Designing a minibinder against a clostridial flavodoxin domain

The target is a flavodoxin domain-containing protein from Clostridia: MKTLIIYSTTYGFTEDCINDLQKQLNGETKAINIMKESGVDLQDFDKVVIGGSIYMGQVQKQLKTFCEQNLDKLKQKKVALFLCCGFVDNFEQNLQNNFPAKLINSAFAKQCFGGELRLDKMKFTHKMITKMMKKMTAKDNKPEPVKISGNIKTLAEAVNKG

The starting binder: NNKEKIKEKMDRMIETFVEIIFHGVTKEKKKKLKDLMEELDAMTFDDPELEKQYLDIREDVLYVLN

In silico complex, binder last:
């Protein structure tokens, strides 16, 4: 049984999650960062795991394009989805905004791996975001974004079962 | 006063980014950002530092709208 992992990120957090996932998967696996590599033949894989990191509610365009261009083929595979997003409460909305509805509905597993909210202290927009978030975080008592290893394990178990 | 109007619109963009981070993105939030960007693009920036700050924000607006 062969499992393909297709992900998008420019940061190390998502790659750490993929390494954790691969260690828990049975059988042969291949992981491809769609930001760095192109051209993967889906024909050789029974299961496809697809996901990426969220910034401002969006995954990278390359991941969206991949899903759109391969939707018919992906619907014929066993597909699991994940997102690395900083706030778990947003997971469902981020799925709907970033993946075709038909792919979401046919996926056998969907998990949030958590996130790291990375804001550049030297970028003006990020400085202003950080300032406003500190006010709101103290007021709302929102937890800080972290990796959710249990959800990675849950997705691995689902992939291994099917 | 023009400078103050520009800063107010930029602040509304920042607030919307924070709402997106905390609560997710919606069509309504995207439209709000697009409308604000169009309004600011039509304004004259007499302060080069303020214009530089807007262009930085604008880059992220385009990312949200992709």
């Amino acid at each position: 049984m062969k499992t393909l992992i297709i992900y998008s990120t420019t940061y190390g957090f998502t790659e750490d999650c993929i390494n954790d996932l691969q260690k828990q998967l049975n059988g042969e696996t291949k992981a491809i960062n769609i930001m760095k590599e192109s051209g993967v033949d889906l024909q050789d894989f029974d299961k496809v795991v697809i996901g990426g990191s969220i910034y401002m509610g969006q995954v990278q365009k390359q991941l969206k394009t991949f899903c759109e261009q391969n939707l018919d083929k992906l619907k014929q595979k066993k597909v699991a989805l994940f997102l690395c997003c900083g706030f778990v409460d947003n997971f469902e909305q981020n799925l709907q905004n970033n993946f075709p509805a038909k792919l979401i509905n046919s996926a056998f597993a969907k998990q949030c791996f958590g996130g790291e909210l990375r804001l550049d202290k030297m970028k003006f927009t990020h400085k202003m975001i950080t300032k406003m978030m500190k006010k709101m975080t103290a007021k709302d008592n929102k937890p800080e974004p972290v990796k959710i290893s249990g959800n990675i394990k849950t997705l691995a178990e689902a992939v291994n079962k099917g | 006063n023009n400078k103050e109007k520009i800063k107010e619109k930029m602040d509304r963009m920042i607030e919307t980014f924070v709402e997106i981070i905390f609560h997710g993105v919606t069509k309504e939030k995207k439209k709000k950002l697009k409308d604000l960007m169009e309004e600011l693009d039509a304004m004259t920036f007499d302060d080069p530092e303020l214009e530089k700050q807007y262009l930085d924000i604008r880059e992220d607006v385009l990312y949200v709208l992709n």

Every structure and binding effect described here is a computed prediction, and none has been measured.

The first candidate has serine in place of Asp56 and glutamate in place of Tyr63, both in the binder's third helix. The result is a large predicted loss. In the starting design, Asp56 forms a salt bridge with the target's Lys123 and hydrogen bonds with Phe124 and Thr125, while Tyr63 rests against the target's Tyr55 and Gln58. Serine lacks the charge and glutamate the ring, so either could be responsible. The candidate has no reliable pose, and the starting design remains the reference, the best design so far.

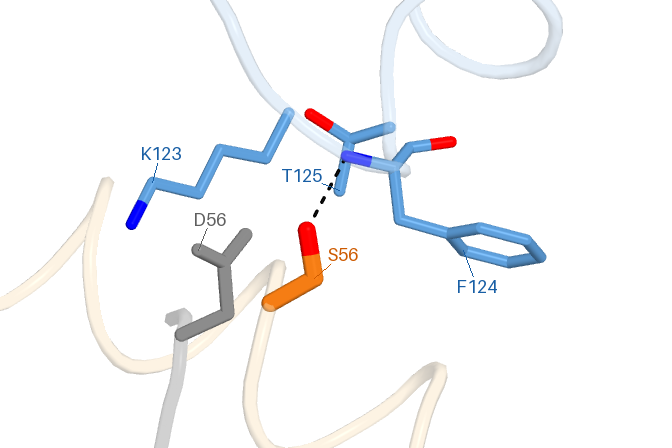
Serine in place of Asp56 near Lys123, Phe124 and Thr125, with the old side chain gray, the new one orange and target residues blue. In every panel, a dashed line is a polar contact in that particular model; the text goes by what most predictions agree on, which may be fewer bonds.

Next come methionine in place of Glu59 and leucine in place of Tyr63. This too is a large predicted loss, with no dependable placement on the target. Methionine cannot keep Glu59's salt bridge to the target's Lys123, and leucine offers less flat surface than tyrosine, but their effects cannot be separated.

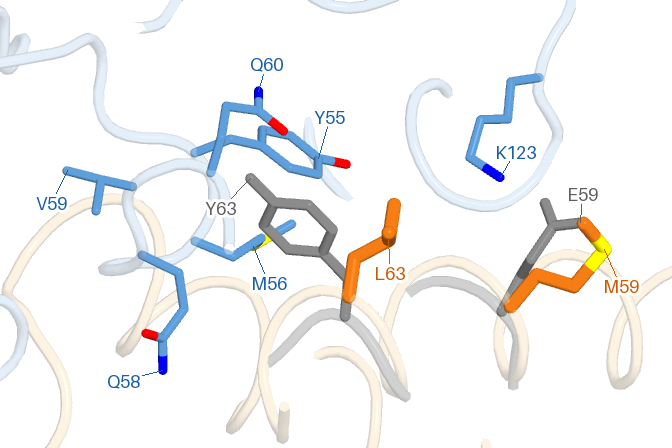
Methionine in place of Glu59 and leucine in place of Tyr63, overlaid on the reference pose near the target's Tyr55, Gln58 and Lys123.

Tyrosine in place of His23, in the first helix, brings a large predicted loss on its own. The histidine only grazes the target's Asn90, Gln93 and Lys142, and the candidate's position is too uncertain to interpret. Those light contacts do not explain so strong an effect.

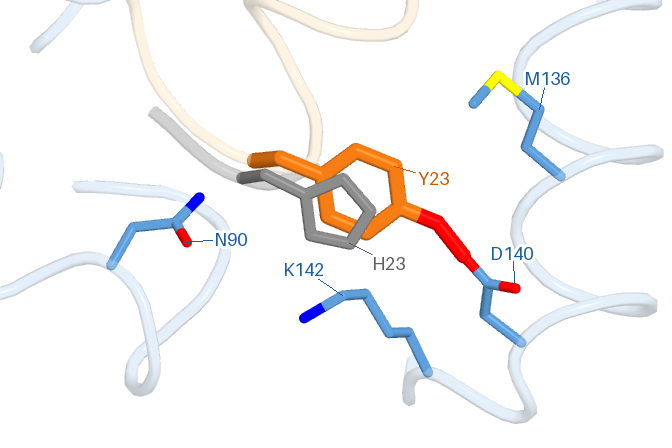
Tyrosine in place of His23, near the target's Asn90, Asp140 and Lys142.

With tyrosine in place of His23 and phenylalanine in place of Gln53, the predicted loss is again large. Gln53 lies against the target's Phe124, a plausible partner for another ring, but no trustworthy pose emerges. Since Tyr23 is costly alone, this says little about Phe53.

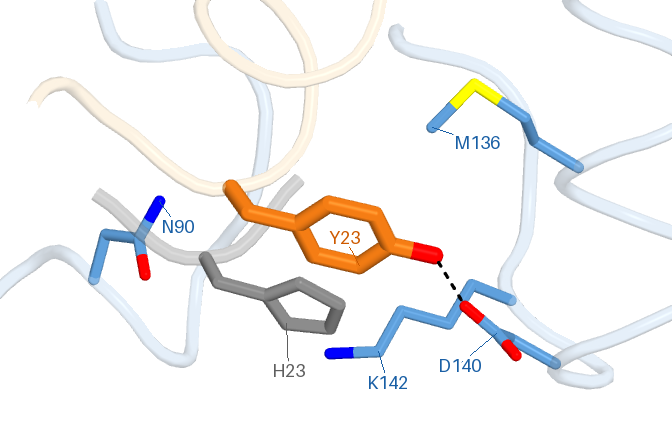
Tyrosine in place of His23 in the paired candidate, with the target's Asn90, Met136 and Lys142.

Histidine in place of Val25, in the loop after the first helix, produces a large predicted loss. Valine touches the target's Gly57 and Asn97, and its backbone hydrogen-bonds to Gln93. The candidate cannot be placed with confidence, though a rigid, polar ring may fit poorly where a compact nonpolar group sat.

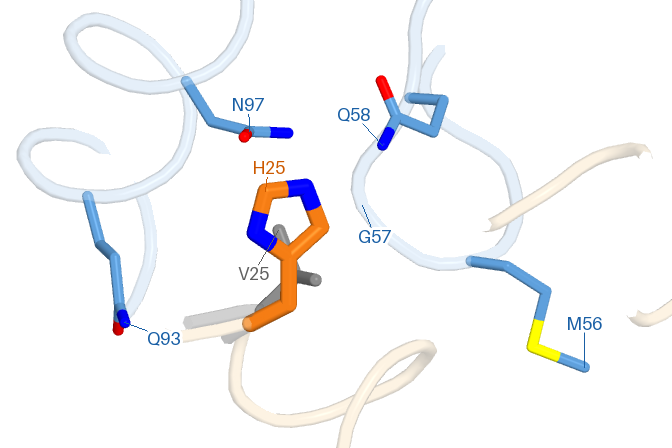
Histidine in place of Val25, overlaid on the reference pose beside the target's Gly57, Gln93 and Asn97.

Another candidate combines methionine in place of Val18 with lysine in place of Phe22. The predicted loss is large, and the pose unresolved. Both original residues face a greasy stretch of the target, Val18 meeting Ile129, Met132, Met133 and Met136, and Phe22 meeting Phe87, Met133 and Met136. A longer side chain could crowd this patch, and a charge would be costly to bury there.

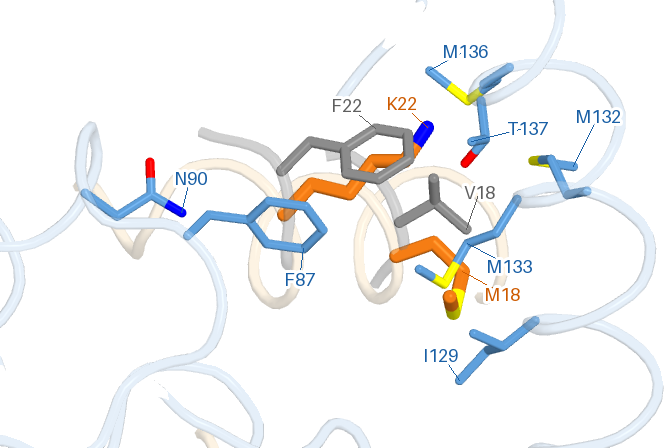
Methionine in place of Val18 and lysine in place of Phe22, overlaid on the reference pose by the target's Phe87, Met132, Met133 and Met136.

Leucine in place of Phe22, together with tryptophan in place of Tyr63, gives a predicted gain. Leu22 keeps the target's Phe87 and Met133, trades Met136 for Thr137, and preserves the backbone hydrogen bonds to Asn90 and Lys142. Trp63 extends tyrosine's contact with the target's Tyr55 and Gln58 to Val59 and Gln60, and adds a hydrogen bond to the Tyr55 backbone. A broad ring with a hydrogen-bond donor seems suited to that loop, although the gain belongs to the pair. Both changes enter the reference.

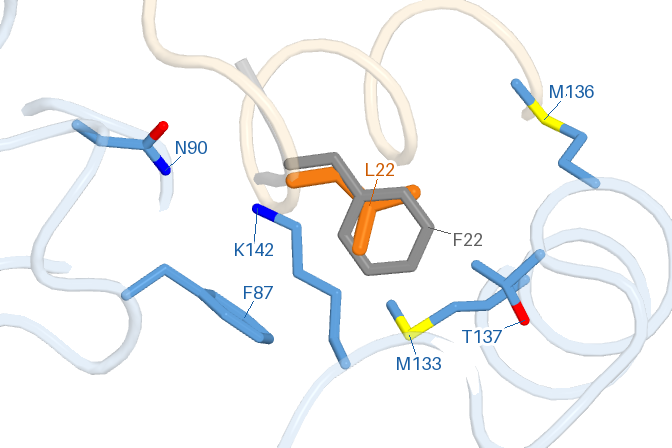
Leucine in place of Phe22, among the target's Phe87, Met133, Met136 and Thr137.

Alanine in place of Leu22 and leucine in place of Ile57 lead to a large predicted loss. Leu57 meets the target's Phe124 and Thr125 just as isoleucine does. Ala22, however, gives up the packing against Phe87, Met133 and Thr137, retaining only its backbone bond to Asn90. That emptied space is the likelier cause, though neither change is tested alone.

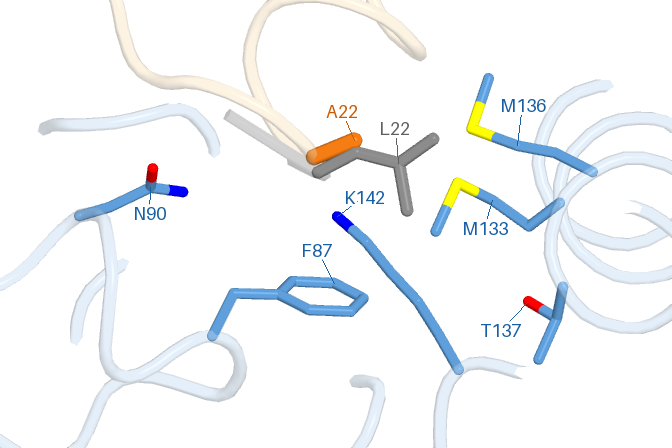
Alanine in place of Leu22, facing the target's Phe87, Asn90, Met133 and Thr137.

For tyrosine in place of His23 plus tyrosine in place of Trp63, the outcome is a large predicted loss. In the reference, His23 has a backbone hydrogen bond to the target's Gln93, and Trp63 covers the loop from Tyr55 to Gln60. The candidate finds no convincing pose. Tyr23's earlier showing could account for this, so the value of tryptophan alone stays open.

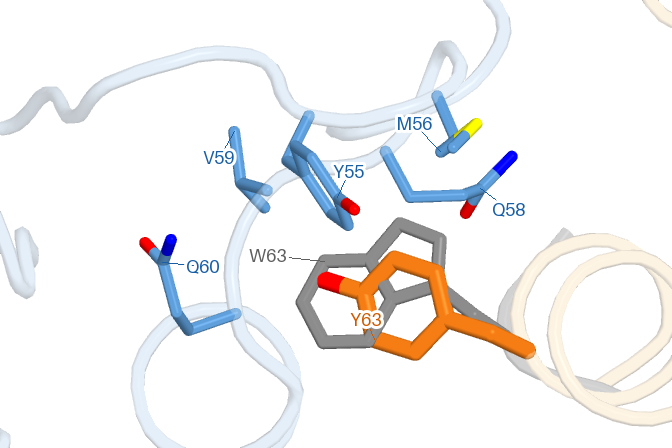
Tyrosine in place of Trp63, beside the target's Tyr55, Gln58, Val59 and Gln60.

A predicted gain follows from leucine in place of Val25. Where valine touches the target's Gly57 and Asn97, leucine lies against Gly57 and Gln58, and its backbone hydrogen-bonds to Gln93 and Asn97. The binder's His23, Gly24 and Lys30 lose their hydrogen bonds to the target, so the loop appears to settle differently. Leucine may supply extra reach without histidine's polarity or stiffness. It joins Leu22 and Trp63 in the reference.

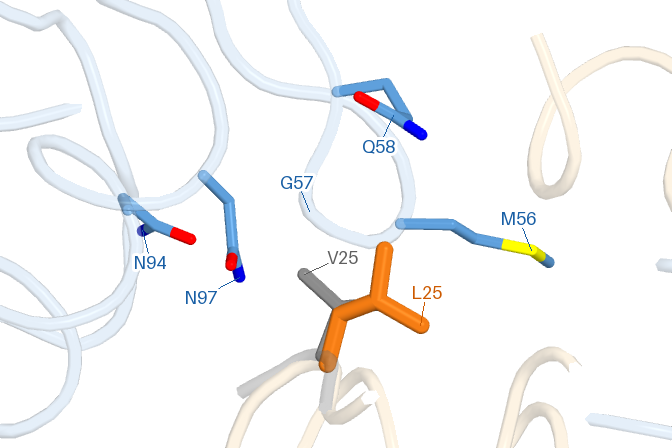
Leucine in place of Val25, near the target's Gly57, Gln58 and Asn97.

Alanine in place of Val18 leaves predicted binding about unchanged. The smaller residue keeps the target's Met132 and Met136 but releases Ile129 and Met133. Elsewhere, the binder's Leu22 picks up Met136 and Trp63 picks up Met56, while Ile14 and Ile21 shed some packing. These shifts may roughly cancel, and the reference keeps valine.

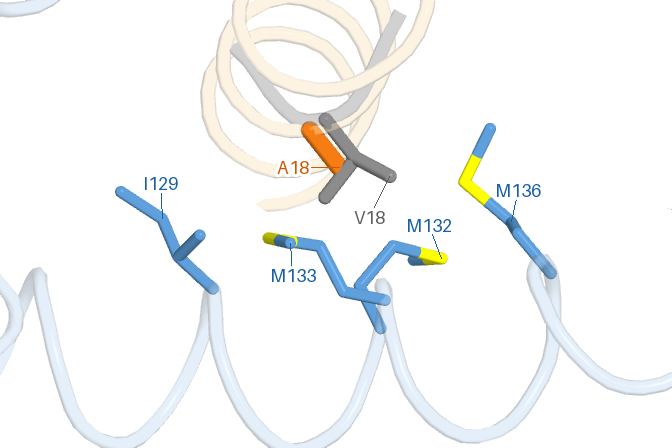
Alanine in place of Val18, opposite the target's Ile129, Met132, Met133 and Met136.

One helical turn away, serine in place of Ile14 causes a large predicted loss. Isoleucine spans the target's Thr125, Met128, Ile129 and Met132, whereas serine reaches only Met128. The binder's Phe17 and Ile21 also lose contacts, suggesting that a sizeable nonpolar residue here helps seat the whole first helix.

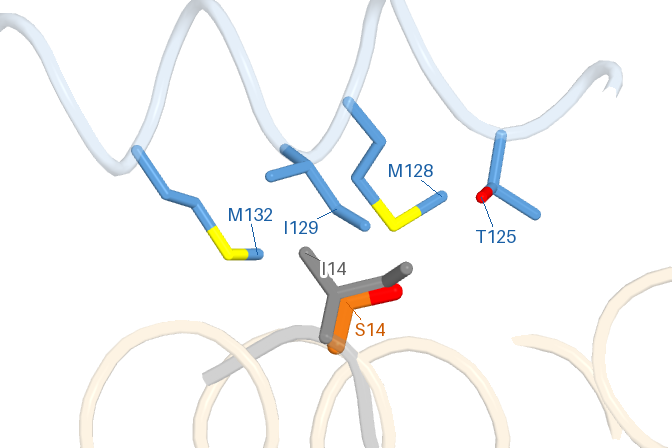
Serine in place of Ile14, with the target's Thr125, Met128, Ile129 and Met132.

The next candidate carries leucine in place of Phe17 and glutamate in place of Asp56, and shows a large predicted loss. Leu17 keeps the target's Met56 but loses Thr125 and Ile129. Glu56 still hydrogen-bonds to Phe124 and Thr125, yet the salt bridge to Lys123 disappears, perhaps because the longer side chain misplaces the charge. This candidate alone cannot show which matters more.

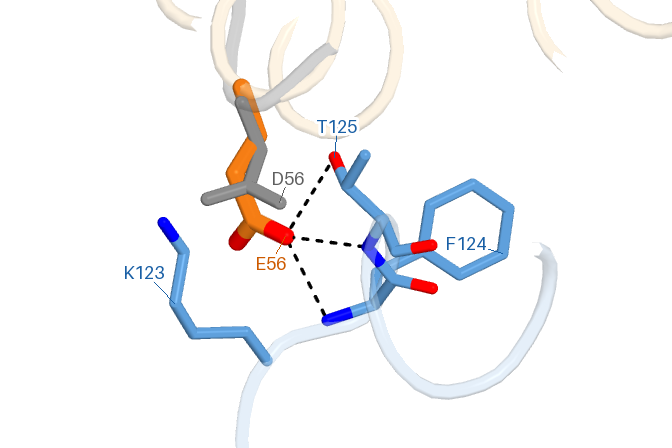
Glutamate in place of Asp56, by the target's Lys123, Phe124 and Thr125.

Pairing leucine in place of Phe17 with alanine in place of Val18 yields a predicted gain. Of phenylalanine's partners on the target, Met56, Thr125 and Ile129, Leu17 retains only Ile129, and Ala18 again keeps just Met132 and Met136. Further along, the binder's Glu19 and Leu22 gain Met136, and Leu22 also packs against Lys142. Two smaller side chains may let this end of the helix sit more snugly. Since Ala18 alone is neutral, the gain seems to need Leu17, by itself or in combination, which also points to Glu56 as the trouble in the previous candidate. Both changes are carried into the reference.

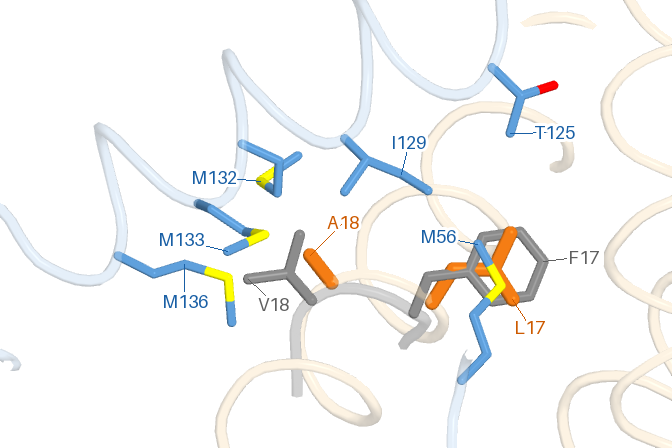
Leucine in place of Phe17 and alanine in place of Val18, facing the target's Met56, Ile129, Met132 and Met136.

Threonine in place of Ile20 and aspartate in place of Leu25 together make for a large predicted loss. Thr20 still touches the target's Met56. Asp25 keeps the backbone bonds to Gln93 and Asn97, but exchanges leucine's packing on Gly57 and Gln58 for a hydrogen bond to Gln58. Both changes replace nonpolar surface with polar groups, which may pay a price for shedding water, and either could contribute.

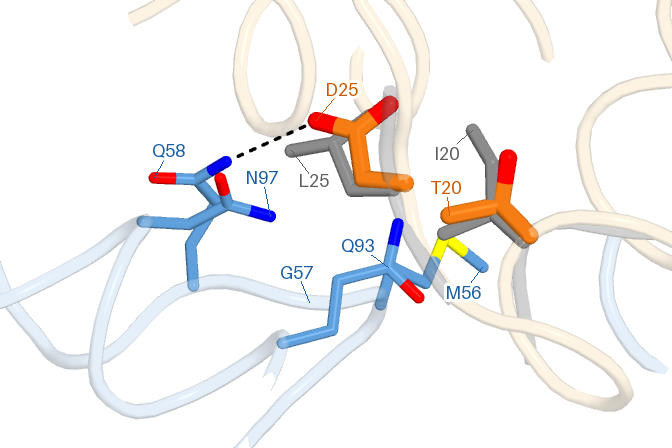
Threonine in place of Ile20 and aspartate in place of Leu25, near the target's Met56, Gly57 and Gln58.

The prediction for serine in place of Ile14 with valine in place of Ile21 is a large loss. Ser14 gives up the target's Thr125 and Met128 and only brushes Ile129. Val21 holds on to Met56, Phe87 and Met133 but falls short of Ile129. Ser14 is already costly alone, so valine's share is unknown.

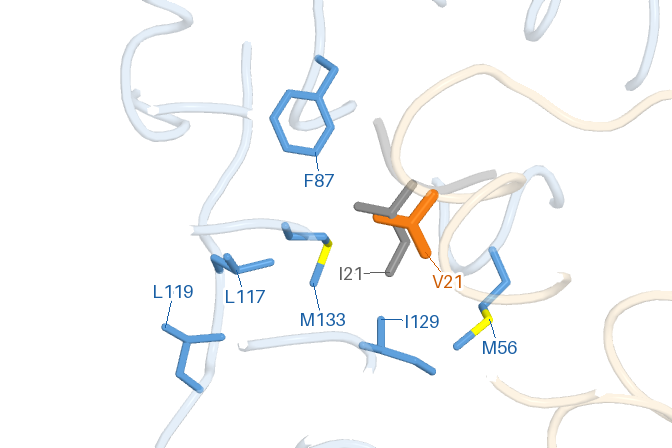
Valine in place of Ile21, among the target's Met56, Phe87, Ile129 and Met133.

Threonine in place of Leu22 comes out as a predicted loss. It keeps the target's Phe87 and Met133 and the backbone bond to Asn90, but loses Met136, Thr137 and Lys142. The binder's His23 gains contacts with Asp140 and Lys142, apparently without making up the difference. Threonine is probably too short and polar to fill this site.

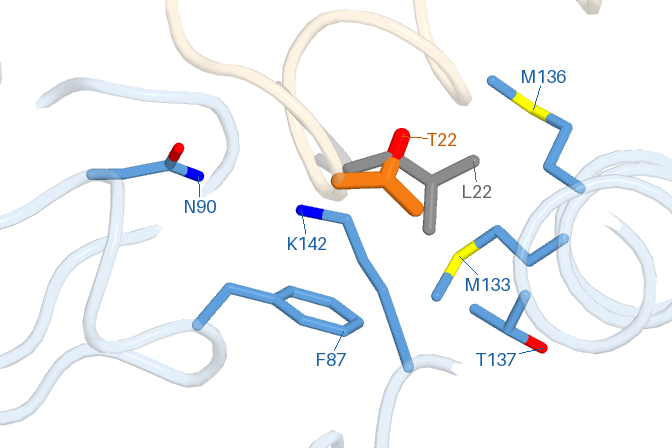
Threonine in place of Leu22, with the target's Phe87, Met133, Met136, Thr137 and Lys142.

With leucine in place of Ala18, there is a large predicted loss. Leucine touches more of the target, adding Met122 and Met133 to alanine's Met132 and Met136. But the binder's Ile14 leaves Thr125, Met128 and Ile129 for Phe124 and His126. The extra bulk appears to push the interface out of register, which would fit the tolerance of alanine and valine here and the loss in the candidate containing Met18.

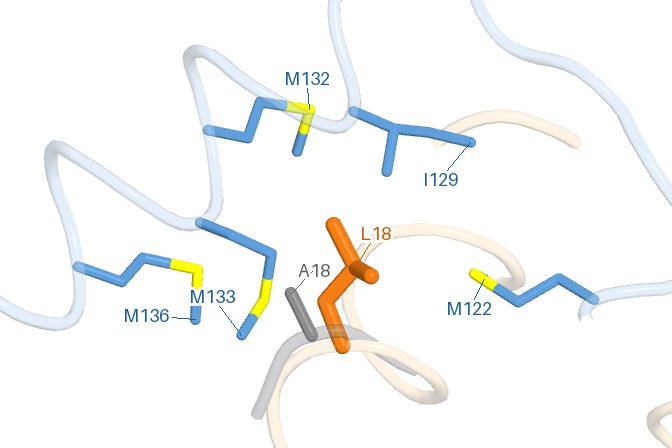
Leucine in place of Ala18, against the target's Met122, Met132, Met133 and Met136.

The best design overall is the reference carrying Leu17, Ala18, Leu22, Leu25 and Trp63. It has a confidently modelled interface and shows a large predicted gain over the start.

Its sequence: NNKEKIKEKMDRMIETLAEIILHGLTKEKKKKLKDLMEELDAMTFDDPELEKQYLDIREDVLWVLN

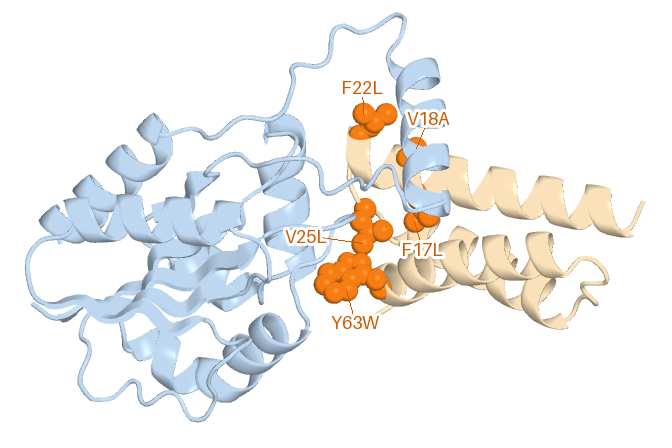
The whole final complex, with the target pale blue, the binder pale orange and side chains that differ from the start as orange spheres.

The predictions favor a first helix that presents well-sized nonpolar side chains to the target's Phe87 and its methionine-rich stretch from Met128 to Met136. On the binder, that means isoleucine at 14, leucine at 22, and leucine at 17 beside a small alanine at 18. Ile20 and Ile21 cover the target's Met56, though neither is varied alone. In the following loop, the predictions prefer leucine at 25, lying against the target's Gly57 and Gln58.

On the third helix, the favored design keeps Asp56, Glu59 and Asp60 as acidic partners for the target's Lys123, with Asp56 also bonding to Phe124 and Thr125. It spreads Trp63 across the target's loop from Tyr55 to Gln60. Support for these choices comes from modelled contacts and paired changes, so their individual worth is less certain.

The clearest things to avoid, by these predictions, are serine at binder position 14, leucine at 18, threonine at 22, tyrosine at 23 and histidine at 25. Paired changes also warn against alanine or lysine at 22, aspartate at 25 and replacing Asp56. Throughout, a side chain that leaves its neighbors well seated is favored over one that simply touches more of the target.